# Sequence changes at an antibody interface with a DUF3039 protein

The target is a DUF3039 domain-containing protein from Saccharopolyspora.

Target sequence (residues cited without a prefix): MDIDVVDGERQDVFWIVGMGLTQRHATTMRPGAVYAGQVVPALCGAQLKVPQPTPIGRDPRSKSITERCPDCAARIAEADYAETTWDF

Starting antibody Fv (heavy chain H: and light chain L:, each numbered sequentially): VH: QVQLVQSGAEVKKPGASVKVSCKASGYTFTDYYIHWVRQAPGQGLEWVGWIDPEDGVTFYAQKFRGRVTMTRDTSISTAYMELSRLRSDDTAVYYCARDLFDDTIDNSAFDPWGRGTLVTVSS VL: QAVLTQPPSVSGAPGQRVTISCTGSSHNINDDNYVHWYQQLPGTAPKLLIYEDNKRPSGVPDRFSGSKSGTSASLAITGLQAEDEADYYCQSSDNSEDGHVFGGGTQLTVL

A model of the two together, with the target as the first chain:
């Protein structure tokens, strides 16, 4: 029995489109727990500025941006993350 | 009214660095990204990167990472682009341009543009 | 830079209509990405001519128009005038890398 590995809660990672960017990057900072305009780090080291939330009744602009940063993807592949796509 | 005024032409040797300035007027400097775009003689336009003047966050095209640094001084409404380890193929007109939109995740357009700064790299 | 393909040159007589094509891939020209156009007169900086596929900034005459379909965009110039002689560039975002891409440019000659 392998007891050295704690099969507990996987760390969450969120695929977001930061302001001024045109592809998704992964961050461990939950977008709902930060302010719009706050800068959070991506796994690749990029600085992600969190956008304003989309008004109720409209589709978030980020939904059409599905391509992902390959460096972030490589960092995720090195660990066991719980991945979520988050739209604003 | 909205205006971007750039520093004068520069002549540099290979291996040197150049720092181009871009002074904004006629709008709130911190509300709009500043983009940098270059154009080699007789060639097309090439996007270099942007800076958010509000907090100094930058993003650079992959080709320029490691050689370009973009900064700003909000007290004089001025953006800067510094390019290091210059090569002869860095000879170009370097433009600053304002993002048309003050809050977007995508689809930047550029308006207005500075008049450009010629940087010549020759031995 | 990602390649948006434009014809290197086009020509037309005064009063005629010309079109300039701009072809990309789904990474840059798509339903959700806008195409913008710039006019660069000889010896000057580029000037925004068309934004968001088909919108004209104030001061741009309605003989300039834009359209987009699939992975291609088109700039149309009607009533061609001598002062339209310039280079024209298309531009879009690129979703395969963060950033923006331009077309190679089209030299318009009025004859």
């Amino acid at each position: 029995m392998d007891i050295d590995v704690v099969d507990g809660e996987r760390q969450d990672v969120f695929w977001i489109v930061g302001m001024g960017l045109t592809q998704r990057h992964a961050t461990t900072m939950r977008p709902g727990a930060v302010y719009a305009g706050q800068v959070v780090p991506a796994l690749c080291g990029a600085q992600l500025k969190v956008p304003q939330p989309t008004p109720i009744g409209r589709d978030p602009r980020s939904k059409s941006i599905t391509e992902r940063c390959p460096d972030c993807a490589a960092r995720i592949a090195e660990a066991d993350y719980a991945e979520t796509t988050w739209d604003f | 009214q909205v205006q971007l005024v750039q520093s004068g032409a520069e002549v540099k040797k290979p291996g040197a660095s150049v720092k181009v300035s871009c002074k904004a007027s006629g709008y709130t400097f911190t509300d709009y990204y500043i983009h940098w775009v270059r154009q080699a003689p007789g060639q097309g336009l090439e996007w270099v990167g942007w800076i958010d003047p509000e907090d100094g966050v930058t993003f650079y095209a992959q080709k320029f990472r490691g050689r370009v640094t973009m900064t700003r001084d909000t007290s004089i409404s001025t953006a800067y682009m510094e390019l290091s380890r210059l090569r002869s193929d860095d000879t170009a007109v370097y433009y600053c341009a304002r993002d048309l939109f003050d809050d977007t995740i995508d689809n930047s357009a550029f308006d207005p543009w500075g008049r450009g700064t010629l940087v010549t790299v020759s031995s | 830079q990602a390649v948006l393909t434009q014809p290197p040159s086009v020509s037309g007589a005064p009063g005629q209509r010309v079109t300039i094509s701009c072809t990309g891939s789904s990474h840059n020209i798509n339903d959700d990405n806008y195409v913008h156009w710039y006019q660069q007169l000889p010896g000057t900086a580029p000037k925004l001519l068309i934004y968001e596929d088909n919108k004209r900034p104030s001061g741009v005459p309605d003989r300039f128009s834009g359209s987009k379909s699939g992975t291609s965009a088109s700039l149309a110039i009607t009533g061609l005038q001598a002062e339209d002689e310039a280079d024209y560039y298309c531009q879009s975002s690129d979703n395969s890398e963060d950033g923006h891409v331009f077309g190679g440019g089209t030299q318009l000659t009025v004859l």

All structures and binding effects here are computed predictions, not measurements.

## Trial 1

The starting design is the first reference, and it receives H:I105G/L:N95Y. H:Ile105 rests against Val17, while L:Asn95 hydrogen-bonds to Thr22 and Gln23 and touches Glu67.

Engineered into the reference, the pair is predicted to loosen binding greatly. No reliable pose emerges. Glycine removes a hydrophobic side chain and tyrosine may crowd a polar site, so either could be responsible.

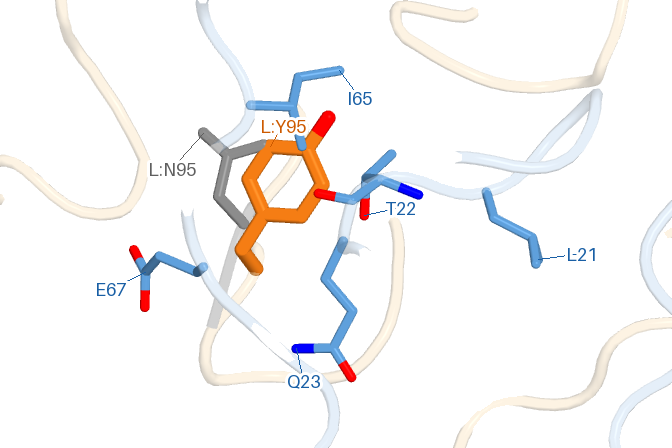
L:N95Y is overlaid on the reference pose near Thr22, Gln23 and Glu67, with the old side chain gray, the new one orange and target residues blue. Here and below, any dashes link polar atoms that lie close in one sampled model; the text goes by what most predictions agree on, which may be fewer bonds.

## Trial 2

H:Y33V/H:D52G replaces H:Tyr33, which lies against Gly20, and H:Asp52, which forms a salt bridge with Lys49.

The predicted effect on binding is strongly negative. The antibody cannot be placed with confidence. Losing a charge pair is a plausible cause, though the missing aromatic ring may also matter.

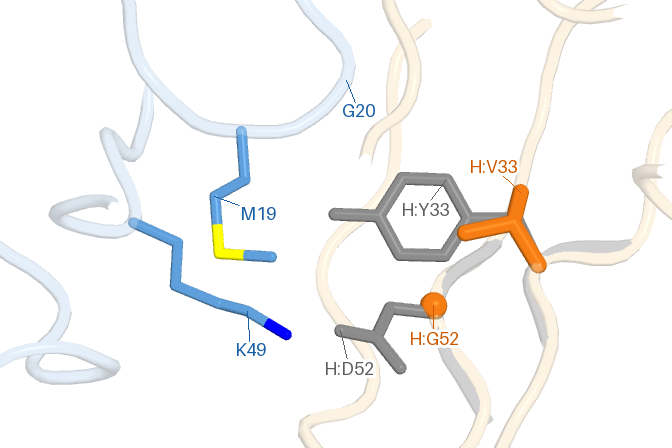
H:Y33V/H:D52G is laid onto the reference pose beside Met19, Gly20 and Lys49.

## Trial 3

H:V57L lengthens H:Val57, a CDR-H2 residue that only grazes Val39 and Gln47.

As I read the prediction, this is a gain for binding, and the variant becomes the reference. H:Leu57 packs against Gln47 and Lys49. Its extra carbon probably helps it reach the nonpolar stems of these polar side chains, at least in this background.

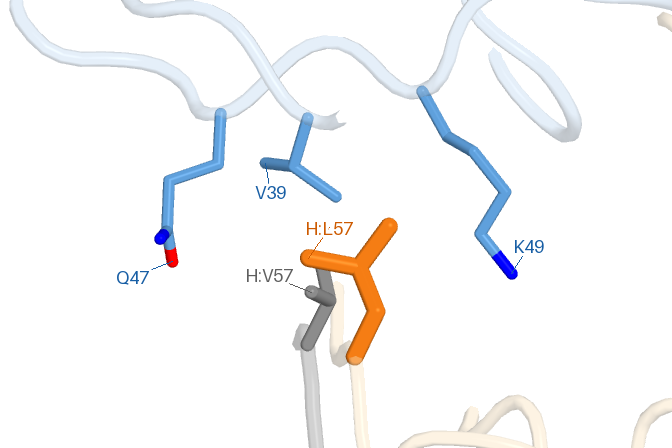
H:V57L is shown with Val39, Gln47 and Lys49.

## Trial 4

H:T104V/L:H100W alters both CDR3 loops. In the current reference, H:Thr104 brushes Met19 and Gly20, and L:His100 hardly reaches Thr22.

Swapping in the pair is expected to leave a stronger binder, and both changes carry forward. L:Trp100 packs against Thr22, and H:Val104 makes a backbone hydrogen bond with Gly20, as threonine does in the starting design. H:Tyr33 loses its Gly20 contact. A larger ring and a better-seated heavy loop could each contribute.

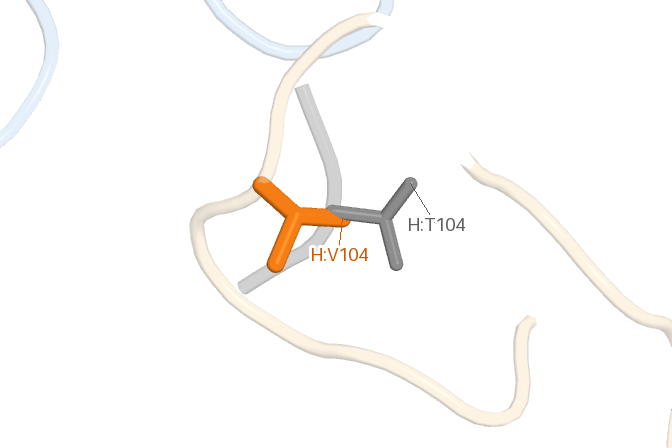
H:T104V is shown with no target residue close enough to draw.

## Trial 5

Next comes H:D106L/L:S96D. H:Asp106 forms a salt bridge with Arg61, makes backbone hydrogen bonds with Leu21 and Arg61, and touches Ile65. The backbone of L:Ser96 bonds to Gln23.

Applied to the reference, the pair yields a looser predicted binder and is dropped. H:Leu106 keeps only the Ile65 contact, L:Asp96 retains the Gln23 bond, and L:Asn95 gains packing against Thr22. The heavy-chain change is the likelier cause, since leucine resembles aspartate in shape but offers arginine no charge.

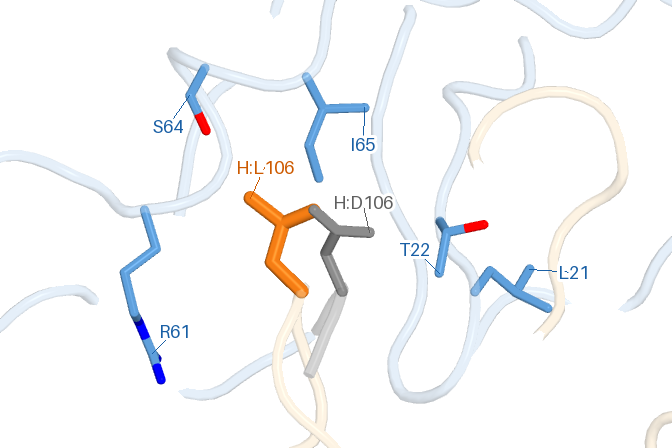
H:D106L is shown among Leu21, Arg61 and Ile65.

## Trial 6

In H:L57W/L:D98A, the outgoing H:Leu57 contacts Val39, Gln47 and Lys49. L:Asp98 lies against Leu21 and Gln23 and hydrogen-bonds to His25 and the backbone of Thr22 and Gln23.

So changed, the antibody is predicted to bind far less readily, and the reference stays. There is no dependable pose to inspect. Alanine cannot supply aspartate's side-chain hydrogen bonds, and tryptophan may be too bulky for its site.

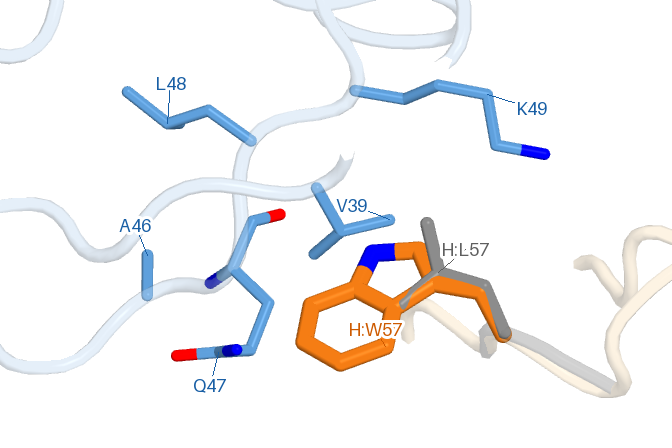
H:L57W is overlaid on the reference pose near Val39, Gln47 and Lys49.

## Trial 7

L:G99V adds a side chain to L:Gly99, whose backbone hydrogen-bonds to Thr22.

Built into the reference, the change roughly preserves predicted binding and is not adopted. L:Val99 loses the bond and only skims Thr22, which suggests that this particular bond contributes little.

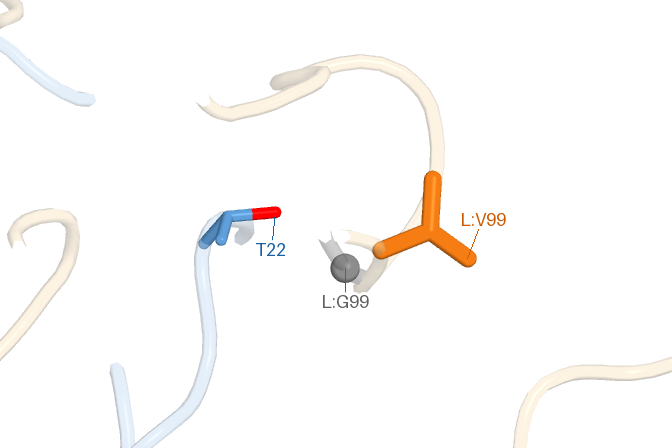
L:G99V is shown beside Thr22.

## Trial 8

L:D32T/L:S93P alters two light-chain loops. L:Asp32 touches Ser64 and bonds through its backbone to Arg61, while L:Ser93 rests on Thr22.

The computed effect on binding is positive, making this the new reference. Both positions keep their contacts, and L:Thr32 adds a hydrogen bond to Ser64. Elsewhere, H:Ile105 gains a backbone bond to Arg61 and L:Trp100 reaches Gly20. Threonine's hydroxyl may suit Ser64, and proline may stiffen CDR-L3, but their contributions cannot be separated.

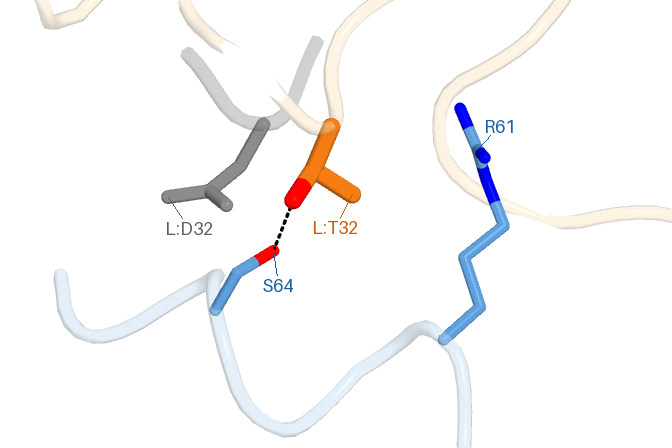
L:D32T is shown with Arg61 and Ser64.

## Trial 9

H:D52K/H:I105Q replaces H:Asp52, a partner of Lys49, and H:Ile105, which now contacts Val17, Pro51, Arg61 and Ser62.

I read this as a large predicted loss for binding, and neither change is kept. No trustworthy pose results. Lysine would probably repel Lys49, while glutamine would put a polar amide against nonpolar Val17 and Pro51.

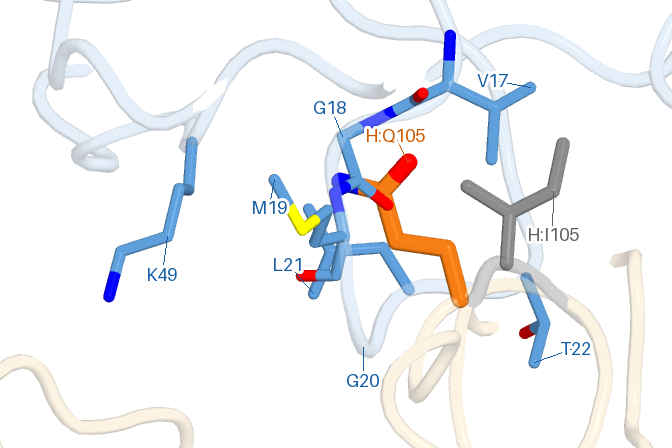
H:I105Q is laid onto the reference pose, with Val17 through Thr22 and Lys49 drawn.

## Trial 10

L:D94Y/L:D98W puts two aromatics into CDR-L3. The backbone of L:Asp94 bonds to Thr22, and L:Asp98 bonds to Thr22, Gln23 and His25.

Swapping them in leaves a much weaker binder by prediction, so the reference holds. The binding geometry is uncertain. Large rings may disrupt the loop's close polar fit, and tryptophan cannot accept hydrogen bonds as a carboxylate does.

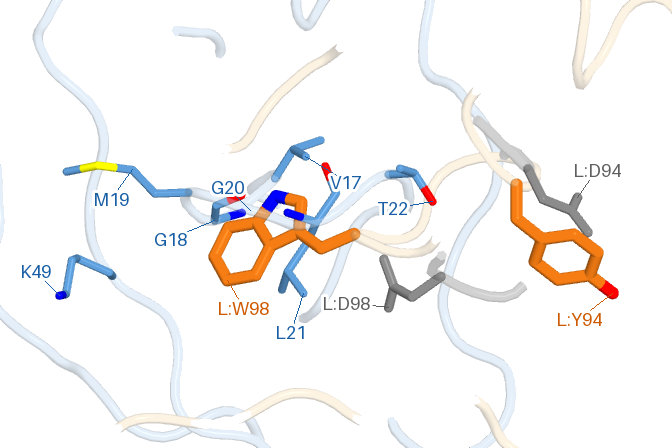
L:D94Y/L:D98W is overlaid on the reference pose, with Val17 through Thr22 and Lys49 drawn.

## Trial 11

H:V104Y/H:D106W enlarges two CDR-H3 residues. H:Val104 and H:Asp106 bond backbone to backbone with Gly20 and Leu21, respectively, and the aspartate also pairs with Arg61.

Applied to this antibody, the changes yield far looser computed binding and are discarded. Both rings lean on Arg61, and H:Trp106 touches Ile65, but the backbone bonds and salt bridge disappear. H:Asp103 leaves Met19, and H:Ile105 leaves Val17 and Pro51. The added bulk seems to displace the loop.

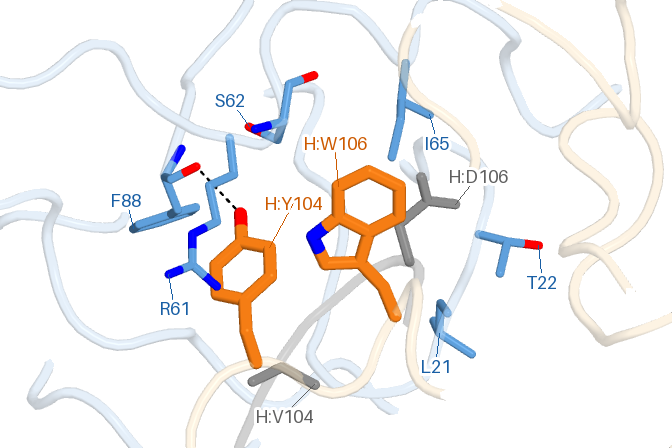
H:V104Y/H:D106W is shown near Leu21, Arg61, Ile65 and Phe88.

## Trial 12

H:L57V restores the starting valine where H:Leu57 contacts Gln47 and Lys49.

With valine back, the antibody is predicted to bind about as before, and the reference keeps leucine. H:Val57 packs against Val39 and Gln47, L:Asp98 gains a bond to Thr22, and H:Asp106 loses its salt bridge. Leucine's earlier advantage apparently depends on context, and that salt bridge alone may not be decisive.

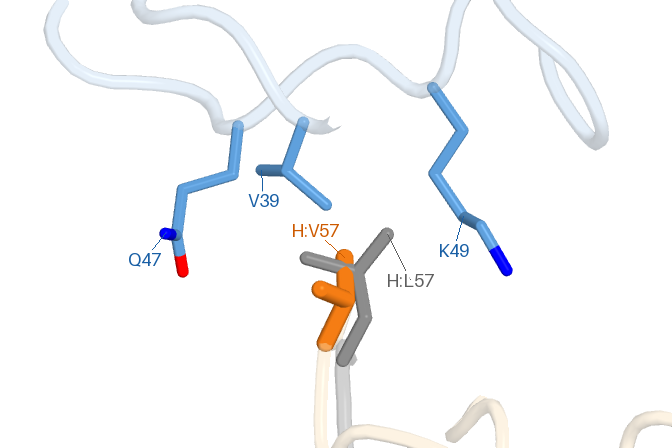
H:L57V is shown with Val39, Gln47 and Lys49.

## Trial 13

H:L57V/H:I105P combines the same change near Gln47 and Lys49 with replacement of H:Ile105, which touches Val17, Pro51, Arg61 and Ser62.

Introduced into the reference, the pair sharply loosens modelled binding and is set aside. H:Val57 touches only Val39, and H:Pro105 only Val17. H:Asp103 loses Met19, and H:Val104 its Gly20 bond. Since H:L57V alone is about neutral, proline is the probable cause, perhaps because its ring constrains the backbone and covers less surface.

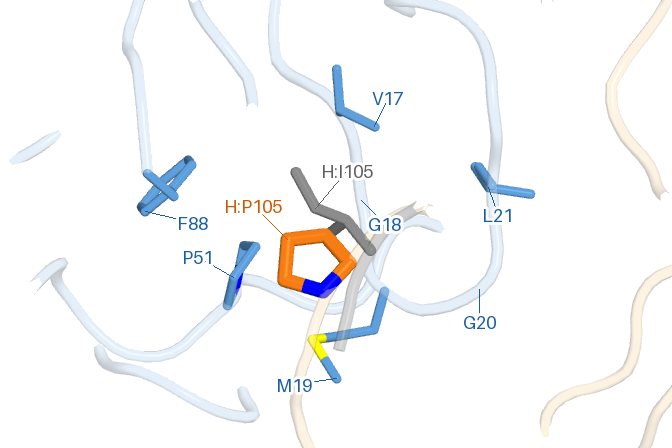
H:I105P is shown near Val17, Met19, Gly20 and Pro51.

## Trial 14

H:D106E/L:P93L lengthens H:Asp106, which engages Leu21, Arg61 and Ile65, and replaces L:Pro93, which sits against Thr22.

The predicted effect on binding is severely negative, leaving the reference unchanged. No convincing pose is found. Glutamate keeps the charge but may overshoot the required spacing, or leucine may crowd Thr22.

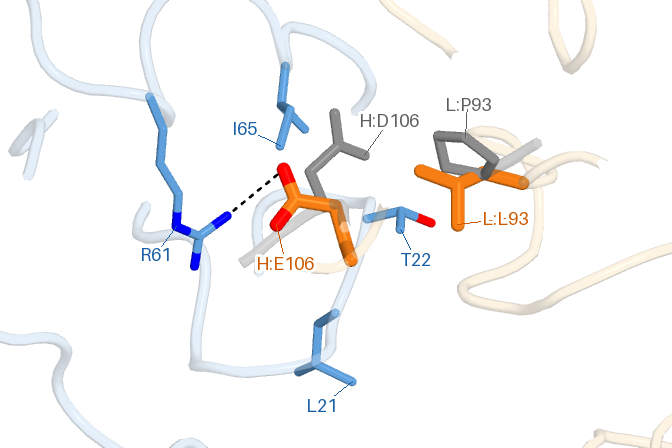
H:D106E/L:P93L is shown with Leu21, Thr22, Arg61 and Ile65.

## Trial 15

L:W100Y puts a smaller aromatic in place of L:Trp100, which spans Gly20 and Thr22.

The way I see the prediction, this is a loss for binding, so tryptophan stays. L:Tyr100 retains only Thr22. H:Leu57 loses Gln47, H:Asp103 loses Met19, and the backbone bond with Gly20 shifts from H:Val104 to H:Ile105. Tryptophan's broader ring may therefore help position the heavy-chain loops.

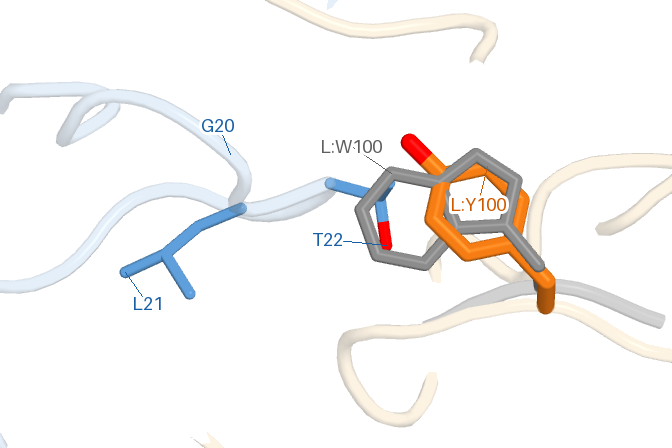
L:W100Y is shown beside Gly20, Leu21 and Thr22.

## Trial 16

H:D102Q/L:E97L removes two negative charges. H:Asp102 has no consistent target contact, and L:Glu97 only brushes Gln23.

Swapping in the pair is expected to give a stronger binder, which becomes the reference. Neither new side chain engages the target more than its predecessor. H:Asp106 gains packing against Thr22, while H:Ile105 loses its Arg61 bond, L:Asp98 its Leu21 contact and L:Trp100 its Gly20 contact. These contacts do not explain the improvement.

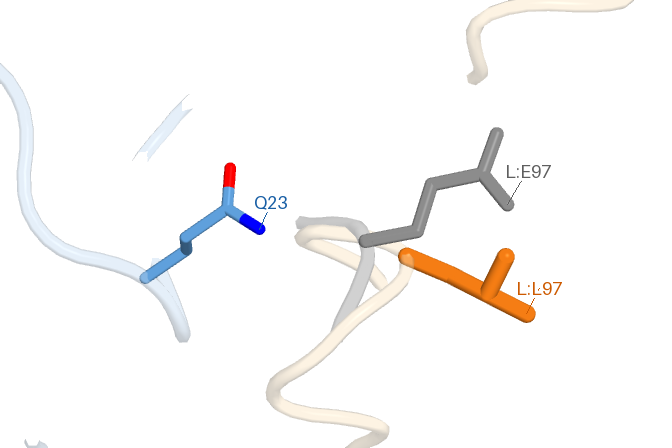
L:E97L is shown beside Gln23.

## The resulting design

The best design in the series carries H:V57L/H:D102Q/H:T104V and L:D32T/L:S93P/L:E97L/L:H100W. Its predicted binding is far better than that of the start, and its interface is modelled with confidence.

Final sequence: VH: QVQLVQSGAEVKKPGASVKVSCKASGYTFTDYYIHWVRQAPGQGLEWVGWIDPEDGLTFYAQKFRGRVTMTRDTSISTAYMELSRLRSDDTAVYYCARDLFQDVIDNSAFDPWGRGTLVTVSS VL: QAVLTQPPSVSGAPGQRVTISCTGSSHNINDTNYVHWYQQLPGTAPKLLIYEDNKRPSGVPDRFSGSKSGTSASLAITGLQAEDEADYYCQSPDNSLDGWVFGGGTQLTVL

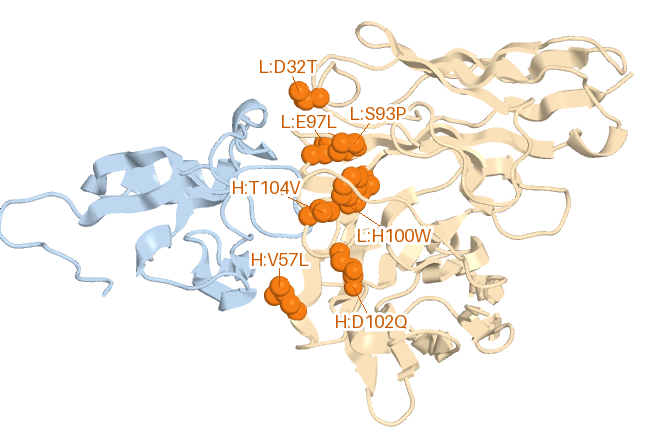
The whole final complex shows the target in pale blue, the antibody in pale orange and side chains that differ from the start as orange spheres.

## What this target wants from a binder

The predictions favor a close fit around the target loop from Met19 to Gln23. H:Trp50 and H:Phe59 cover Gly20 and Leu21, while H:Val104 and H:Asp106 pair with their backbone. CDR-L3 hydrogen-bonds to Thr22 and Gln23 through its backbone and the compact polar side chains of L:Asn95 and L:Asp98. Beside Thr22, L:Trp100 is preferred over tyrosine.

Around that loop, the favored designs meet positive charges with aspartates: H:Asp52 and H:Asp55 for Lys49, and H:Asp106 for Arg61. They also place branched, hydrophobic H:Ile105 against Val17, and combine L:Thr32 at Ser64 with L:Pro93 at Thr22. There is some latitude, since valine can stand in for H:Leu57 or L:Gly99 in the backgrounds tried.

The predictions argue against bulky rings in place of the compact CDR3 contact residues, against losing the aspartates at H:52, H:106 or L:98, and against glycine, glutamine or proline at H:105. These warnings come from paired changes, so most apply more firmly to the combinations than to any single residue.